# Fitting a nanobody to the strands and loops of a methyltransferase

This nanobody covers a patch of beta strands and adjoining loops on a class I SAM-dependent methyltransferase from Thermoplasmata. All structures and binding effects described here are computed predictions, not laboratory measurements.

Target: MKESLYDIDVIHQRDMMFKKALDQLYNIYEIIFTNISFFAWLYMKFHEPSVKKEINFADIKKSDNVLHIGCGAIPYSLIIFSKDTQAQITGIDNQPQSITKAKKFIGDNKNIHIEQASGETYDVSPFDVILISYGVGDIEAVLKNTLNHLKKNGKIILRKPMTETTKYIDSVIKQHSIKKQKLLLSQESYLLMKQ

Starting nanobody: QVQLVESGGGLVQAEGSLRLSCLVSGDYFDDDAKGWYRQAPGKQREFVARIVTETFITYADSVRGRFTISKDNSKKTLYLQMGSLQPEDTAVYYCRLDDGVAYWGQGTQVTVSS

Numbering runs sequentially along each chain, without an antibody scheme. The binder's second recognition loop, CDR2, lies against target Asn65, Gln88 and His113. Its framework meets target Asp123 and Pro126, while CDR3 approaches target Glu115. Each design modifies the best one so far, called the template.

## CDR loops across the target's strands

Design 1 combines D31E, I57L and D98N. Binder Asp31 grazes target His113, Ile57's backbone hydrogen-bonds to target Gln88, and Asp98 sits near target Glu115. What would happen to binding?

Result: It would likely improve, and this becomes the template. Glu31 and Leu57 keep the old contacts, Asn98 brushes Glu115, and binder Arg96 gains a salt bridge to target Asp123. Removing repulsion between two acids plausibly helps, though no change is isolated.

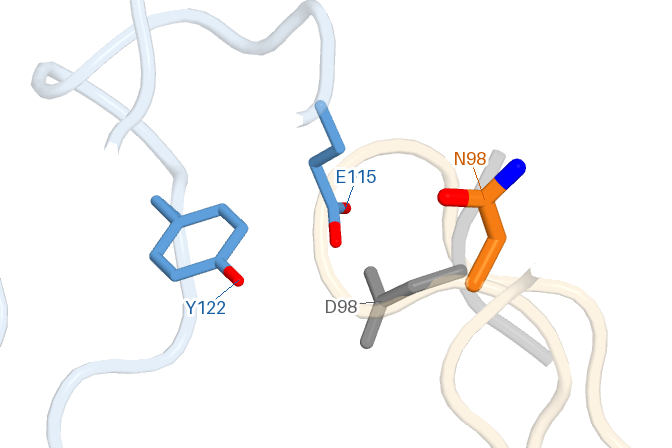
D98N beside target Glu115 and Tyr122, with the old side chain gray, the new one orange and target residues blue. The close-ups each come from a single predicted structure, whose polar contacts are dashed; the text counts only contacts that most of the models share.

Design 2 makes F56L, L57T and R96K. Binder Phe56 rests against target Gln88, Asn111, Ile112 and His113, Leu57's backbone bonds to Gln88, and Arg96 pairs with target Asp123. Do these changes raise binding?

Result: No, predicted binding falls sharply, with no reliable placement of the binder. Leucine may cover the strands less well than a flat ring.

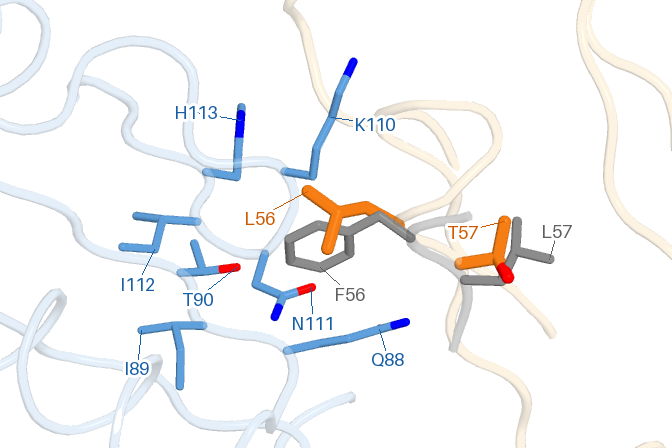
F56L and L57T near target Gln88, Asn111 and His113.

Design 3 pairs A33P with N98D. Binder Ala33 and Asn98 both skim target Glu115, and Ala33 also reaches target His113. Is this a downgrade?

Result: Yes, a large predicted downgrade, leaving the pose uncertain. Aspartate could restore the repulsion, and proline could distort CDR1.

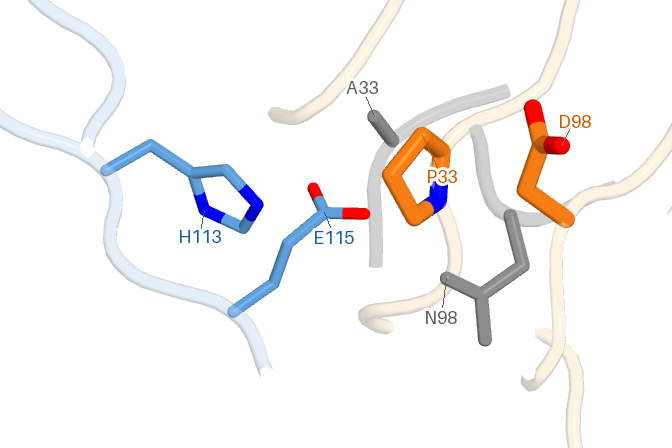
A33P and N98D beside target His113 and Glu115.

Design 4 carries L57I and D99R. Binder Leu57 bonds through its backbone to target Gln88, and Asp99 lightly contacts target Glu115. What outcome would you anticipate?

Result: A predicted improvement, and a new template. Ile57 only grazes Gln88 and Arg99 finds no consistent partner, but binder Asn98 gains a hydrogen bond to the backbone of target Gln116. Some packing and the Arg96 salt bridge disappear. A less negative CDR3 may suit this acidic neighborhood.

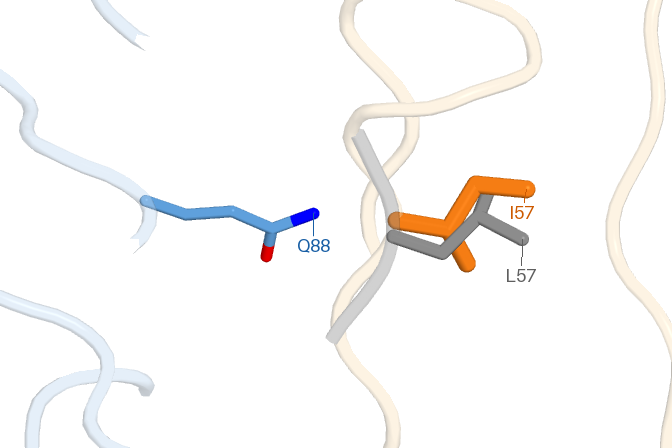
L57I beside target Gln88.

## CDR2 around target Asn65 and Gln88

Design 5 brings T55P, I57H and T58S. Binder Thr55's backbone bonds to target Gln88, which Ile57 brushes, while Thr58 leans on and hydrogen-bonds to target Asn65. Is binding tightened or loosened?

Result: Greatly loosened in the prediction, with no dependable pose. Proline may bend CDR2 away from Gln88, and serine offers less packing surface than threonine.

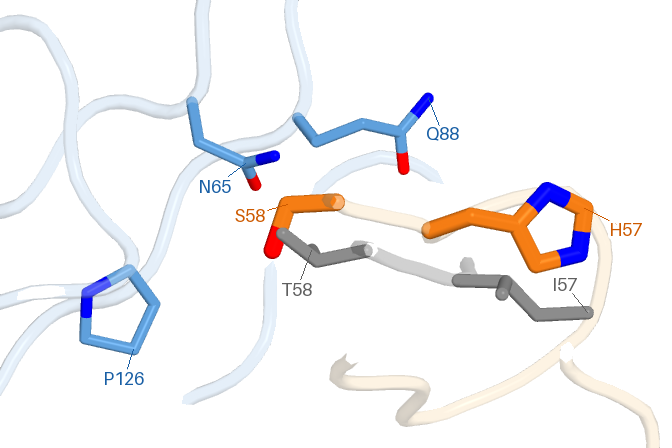
T58S and I57H near target Asn65, Gln88 and Pro126.

Design 6 introduces A33Y, R50N and F56Y. Binder Ala33 and Phe56 both lie against target His113, while Arg50 hydrogen-bonds to target Thr90 and forms a salt bridge with target Glu115. How would binding respond?

Result: It is expected to weaken greatly, and the complex cannot be modelled reliably. Asparagine probably lacks arginine's reach, and either tyrosine could crowd the interface.

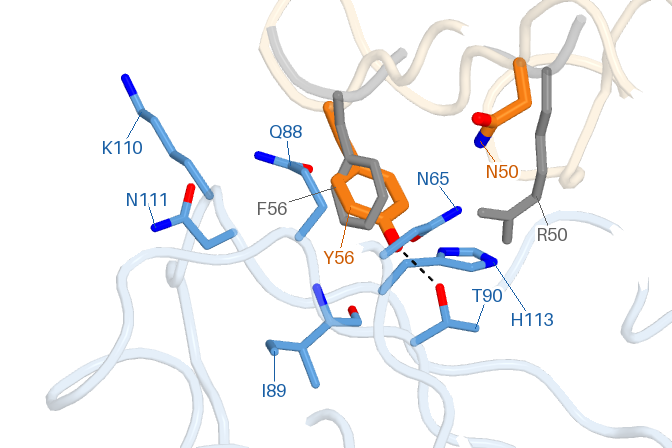
F56Y and R50N near target Gln88, Thr90 and His113.

## CDR3 and target Glu115

Design 7 makes E31D, R96S and N98S. Binder Glu31 skims target His113, Arg96 has no lasting contact, and Asn98 hydrogen-bonds to target Glu115 and the Gln116 backbone. Does binding rise?

Result: It does in the prediction, making this the template. Ser98 keeps the Glu115 bond, Asp31 still skims His113, and Ser96 has no steady partner. Binder Thr58 gains a bond to target Gln88, and binder Arg50 trades its salt bridge for contact with target Phe127. Smaller CDR3 side chains may let the whole binder settle better.

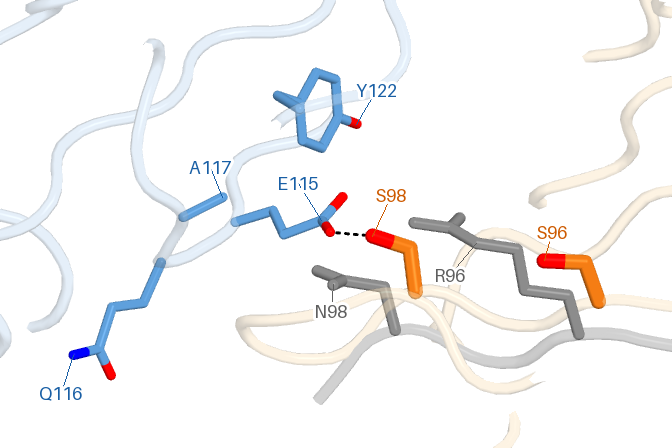
N98S and R96S near target Glu115, Gln116 and Tyr122.

Design 8 combines R50N, S98D and G100A. Binder Arg50 spans target Thr90, Pro126 and Phe127, Ser98 bonds to target Glu115, and Gly100 shares a backbone-to-backbone hydrogen bond with target Gln116. Should this count as a downgrade?

Result: Yes, a steep one as computed, without a trustworthy pose. An acid facing Glu115, a shorter residue 50 and a stiffer CDR3 could each contribute.

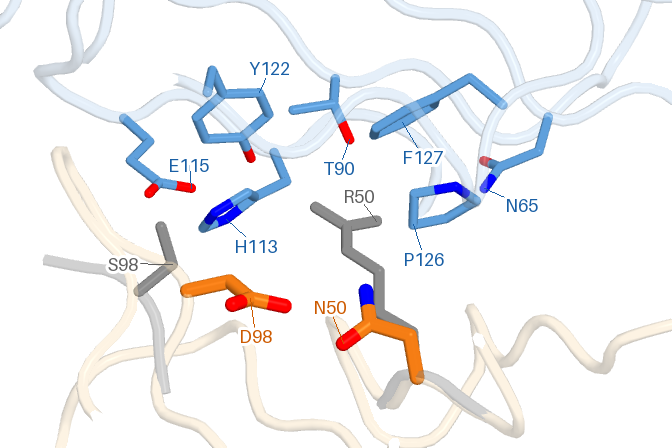
R50N and S98D laid onto the template's pose, near target Thr90, Glu115 and Phe127.

## CDR2 from target Pro126 to His113

Design 9 pairs R50E with V52Y. Binder Arg50 bonds to target Thr90 and lies along Pro126 and Phe127, while Val52 sits against target His113. What would you expect?

Result: A large predicted decline, with the binder's position unresolved. Glutamate brings negative charge toward an already acidic surface, and tyrosine may be too bulky for valine's place.

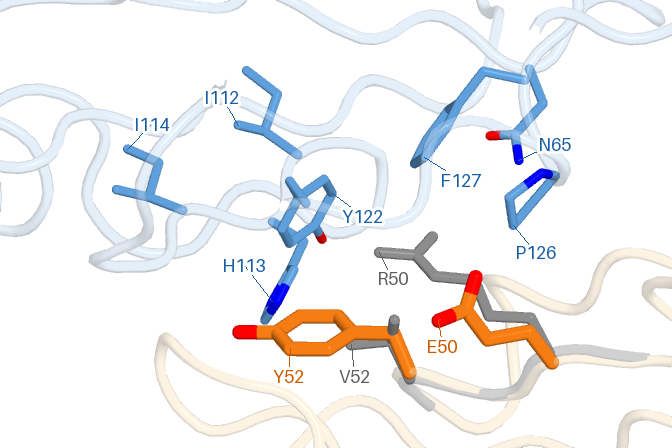
R50E and V52Y laid onto the template's pose, near target His113, Pro126 and Phe127.

Design 10 carries T55W and F56K. Binder Thr55 grazes target Gln88 and Lys110, and Phe56 covers target Gln88, Ile89 and Asn111 through His113. Does binding tighten or loosen?

Result: It is predicted to loosen considerably, and no convincing arrangement emerges. Lysine likely substitutes poorly for the ring, especially with target Lys110 nearby, though tryptophan's bulk may also matter.

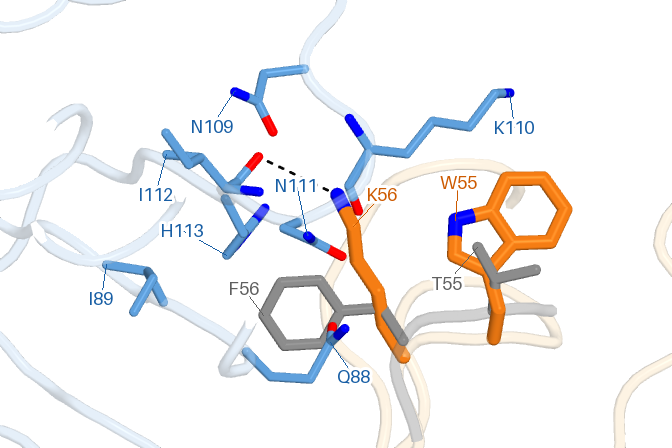
F56K and T55W near target Gln88, Lys110 and His113.

## The backbone beside target Gln116

Design 11 introduces D31E, S98K and G100D. Binder Asp31 brushes target His113, while Ser98 and Gly100 hydrogen-bond to target Glu115 and Gln116, respectively. What would become of binding?

Result: It is expected to weaken greatly. Glu31 still brushes His113, but Lys98 only skims Glu115 and Gln116, and Asp100 makes no stable contact. Binder Arg50 regains its Glu115 salt bridge and leaves target Phe127. Losing the CDR3 hydrogen bonds seems to outweigh any charge attraction.

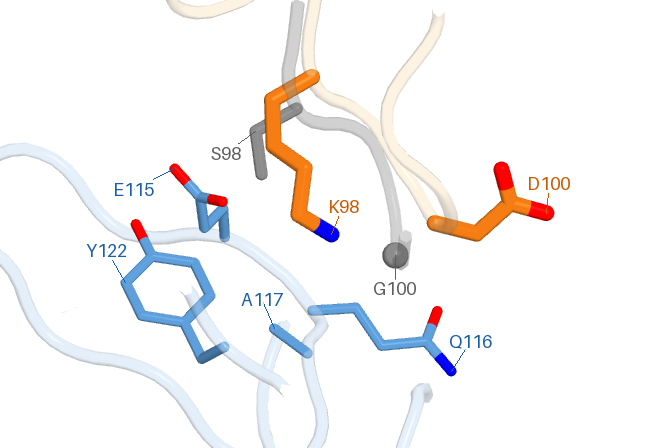
G100D and S98K near target Glu115, Gln116 and Tyr122.

Design 12 makes R50M and G100L. Binder Arg50 contacts target Thr90, Pro126 and Phe127, and Gly100 pairs with the backbone of target Gln116. Does this strengthen binding?

Result: No, modelled binding is far weaker and the pose is unclear. Methionine cannot donate arginine's hydrogen bond, and leucine may keep the two backbones apart.

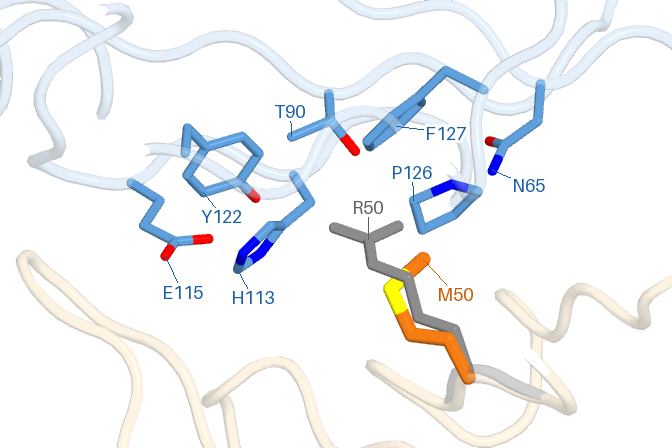
R50M laid onto the template's pose, near target Thr90, Pro126 and Phe127.

## Across the site, from target Gln88 to Glu115

Design 13 combines D31I, F56L and S98I. Binder Asp31 skims target His113, Phe56 covers the strands around target Gln88 and His113, and Ser98 bonds to target Glu115. Is this a step down?

Result: Yes, a large predicted one, with no secure placement. Isoleucine lacks serine's hydroxyl and leucine lacks the ring, so both regions may suffer.

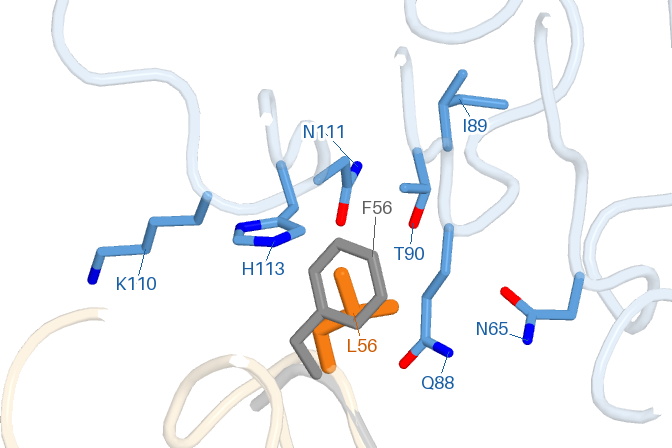
F56L laid onto the template's pose, near target Gln88, Ile89 and His113.

Design 14 brings F56H, S98K and R99T. Binder Phe56 spans the target's strands, Ser98 bonds to target Glu115, and Arg99 just reaches that same acid. What outcome would you anticipate?

Result: A steep predicted decline. His56 touches and hydrogen-bonds to target Gln88 but loses the wider packing. Lys98 has no regular partner, and binder Gly100 loses its backbone bond. Thr99 settles against target Tyr122 and Asp123, which apparently cannot compensate.

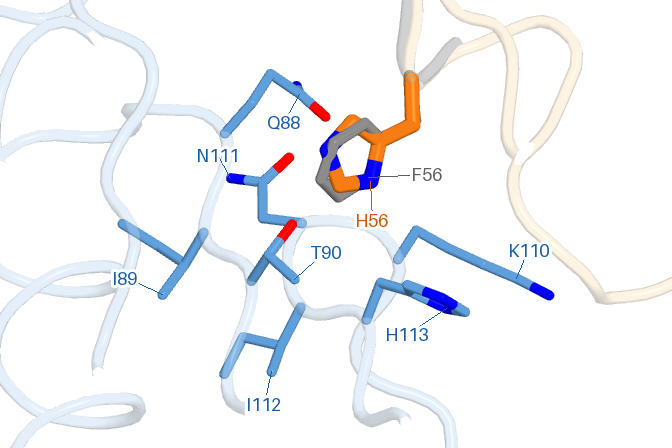
F56H near target Gln88, Asn111 and His113.

Design 15 carries D31N, T58S and S98V. Binder Asp31 grazes target His113, Thr58 bonds to target Asn65 and Gln88, and Ser98 bonds to target Glu115. Is binding tighter or looser?

Result: Much looser, as modelled. Asn31 still grazes His113. Ser58 keeps only the Asn65 hydrogen bond, and Val98 merely brushes target Glu115 and Tyr122. The lost polar contacts are a likely cause.

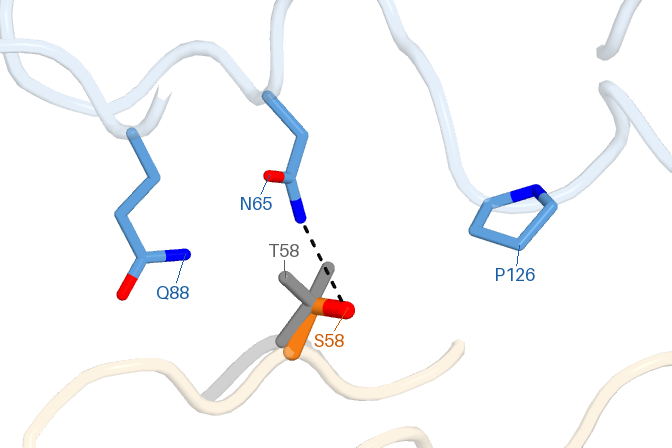
T58S near target Asn65, Gln88 and Pro126.

Design 16 introduces T55K, F56Y and S98F. Binder Thr55 lightly contacts target Gln88 and Lys110, Phe56 lies across the neighboring strands, and Ser98 bonds to target Glu115. What would happen to binding?

Result: It is predicted to weaken severely, leaving no credible pose. Phe98's side chain cannot replace the hydrogen bond, Tyr56's hydroxyl may not fit, and Lys55 may repel Lys110.

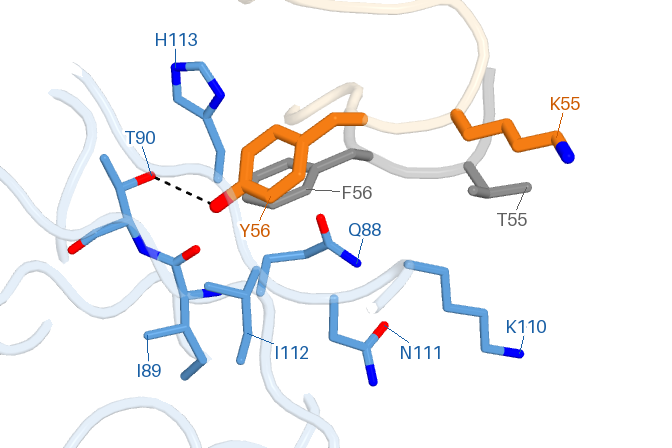
F56Y and T55K near target Gln88, Lys110 and His113.

## The whole interface

Design 7 is the best overall, with far better predicted binding than the start. Positions 31 and 57 have reverted, leaving R96S, D98S and D99R, all in CDR3.

Final nanobody: QVQLVESGGGLVQAEGSLRLSCLVSGDYFDDDAKGWYRQAPGKQREFVARIVTETFITYADSVRGRFTISKDNSKKTLYLQMGSLQPEDTAVYYCSLSRGVAYWGQGTQVTVSS

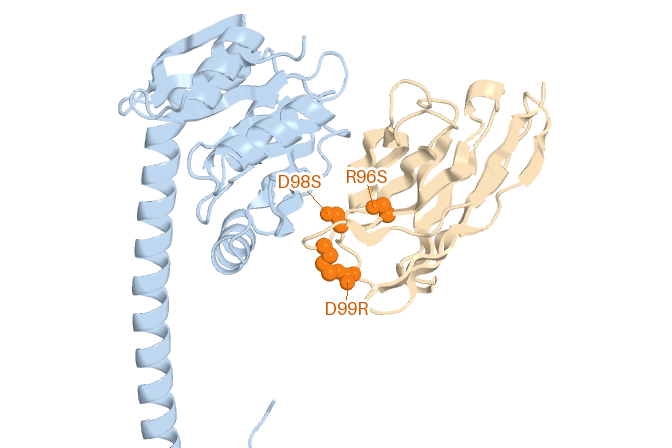
The final complex, with the target pale blue, the binder pale orange and side chains that differ from the start as orange spheres.

The predictions favor keeping the binder's original CDR2: Phe56 as a broad nonpolar ring across the strands, Arg50 reaching target Thr90, Pro126 and Phe127, compact Val52 against target His113, and Thr58 bonding to target Asn65 and Gln88. Binder residue 57 contributes through its backbone, while framework aromatics Tyr37 and Phe47 meet target Asp123 and Pro126.

In CDR3, they favor a small, neutral hydrogen-bond donor at 98 facing target Glu115, glycine at 100 to pair with the backbone of target Gln116, and less negative charge. They argue against charged or hydrophobic residues at 98, and against replacing binder Arg50, Phe56, Thr58 or Gly100, even with close relatives. Because every design combines changes, these preferences are inferred from recurring patterns.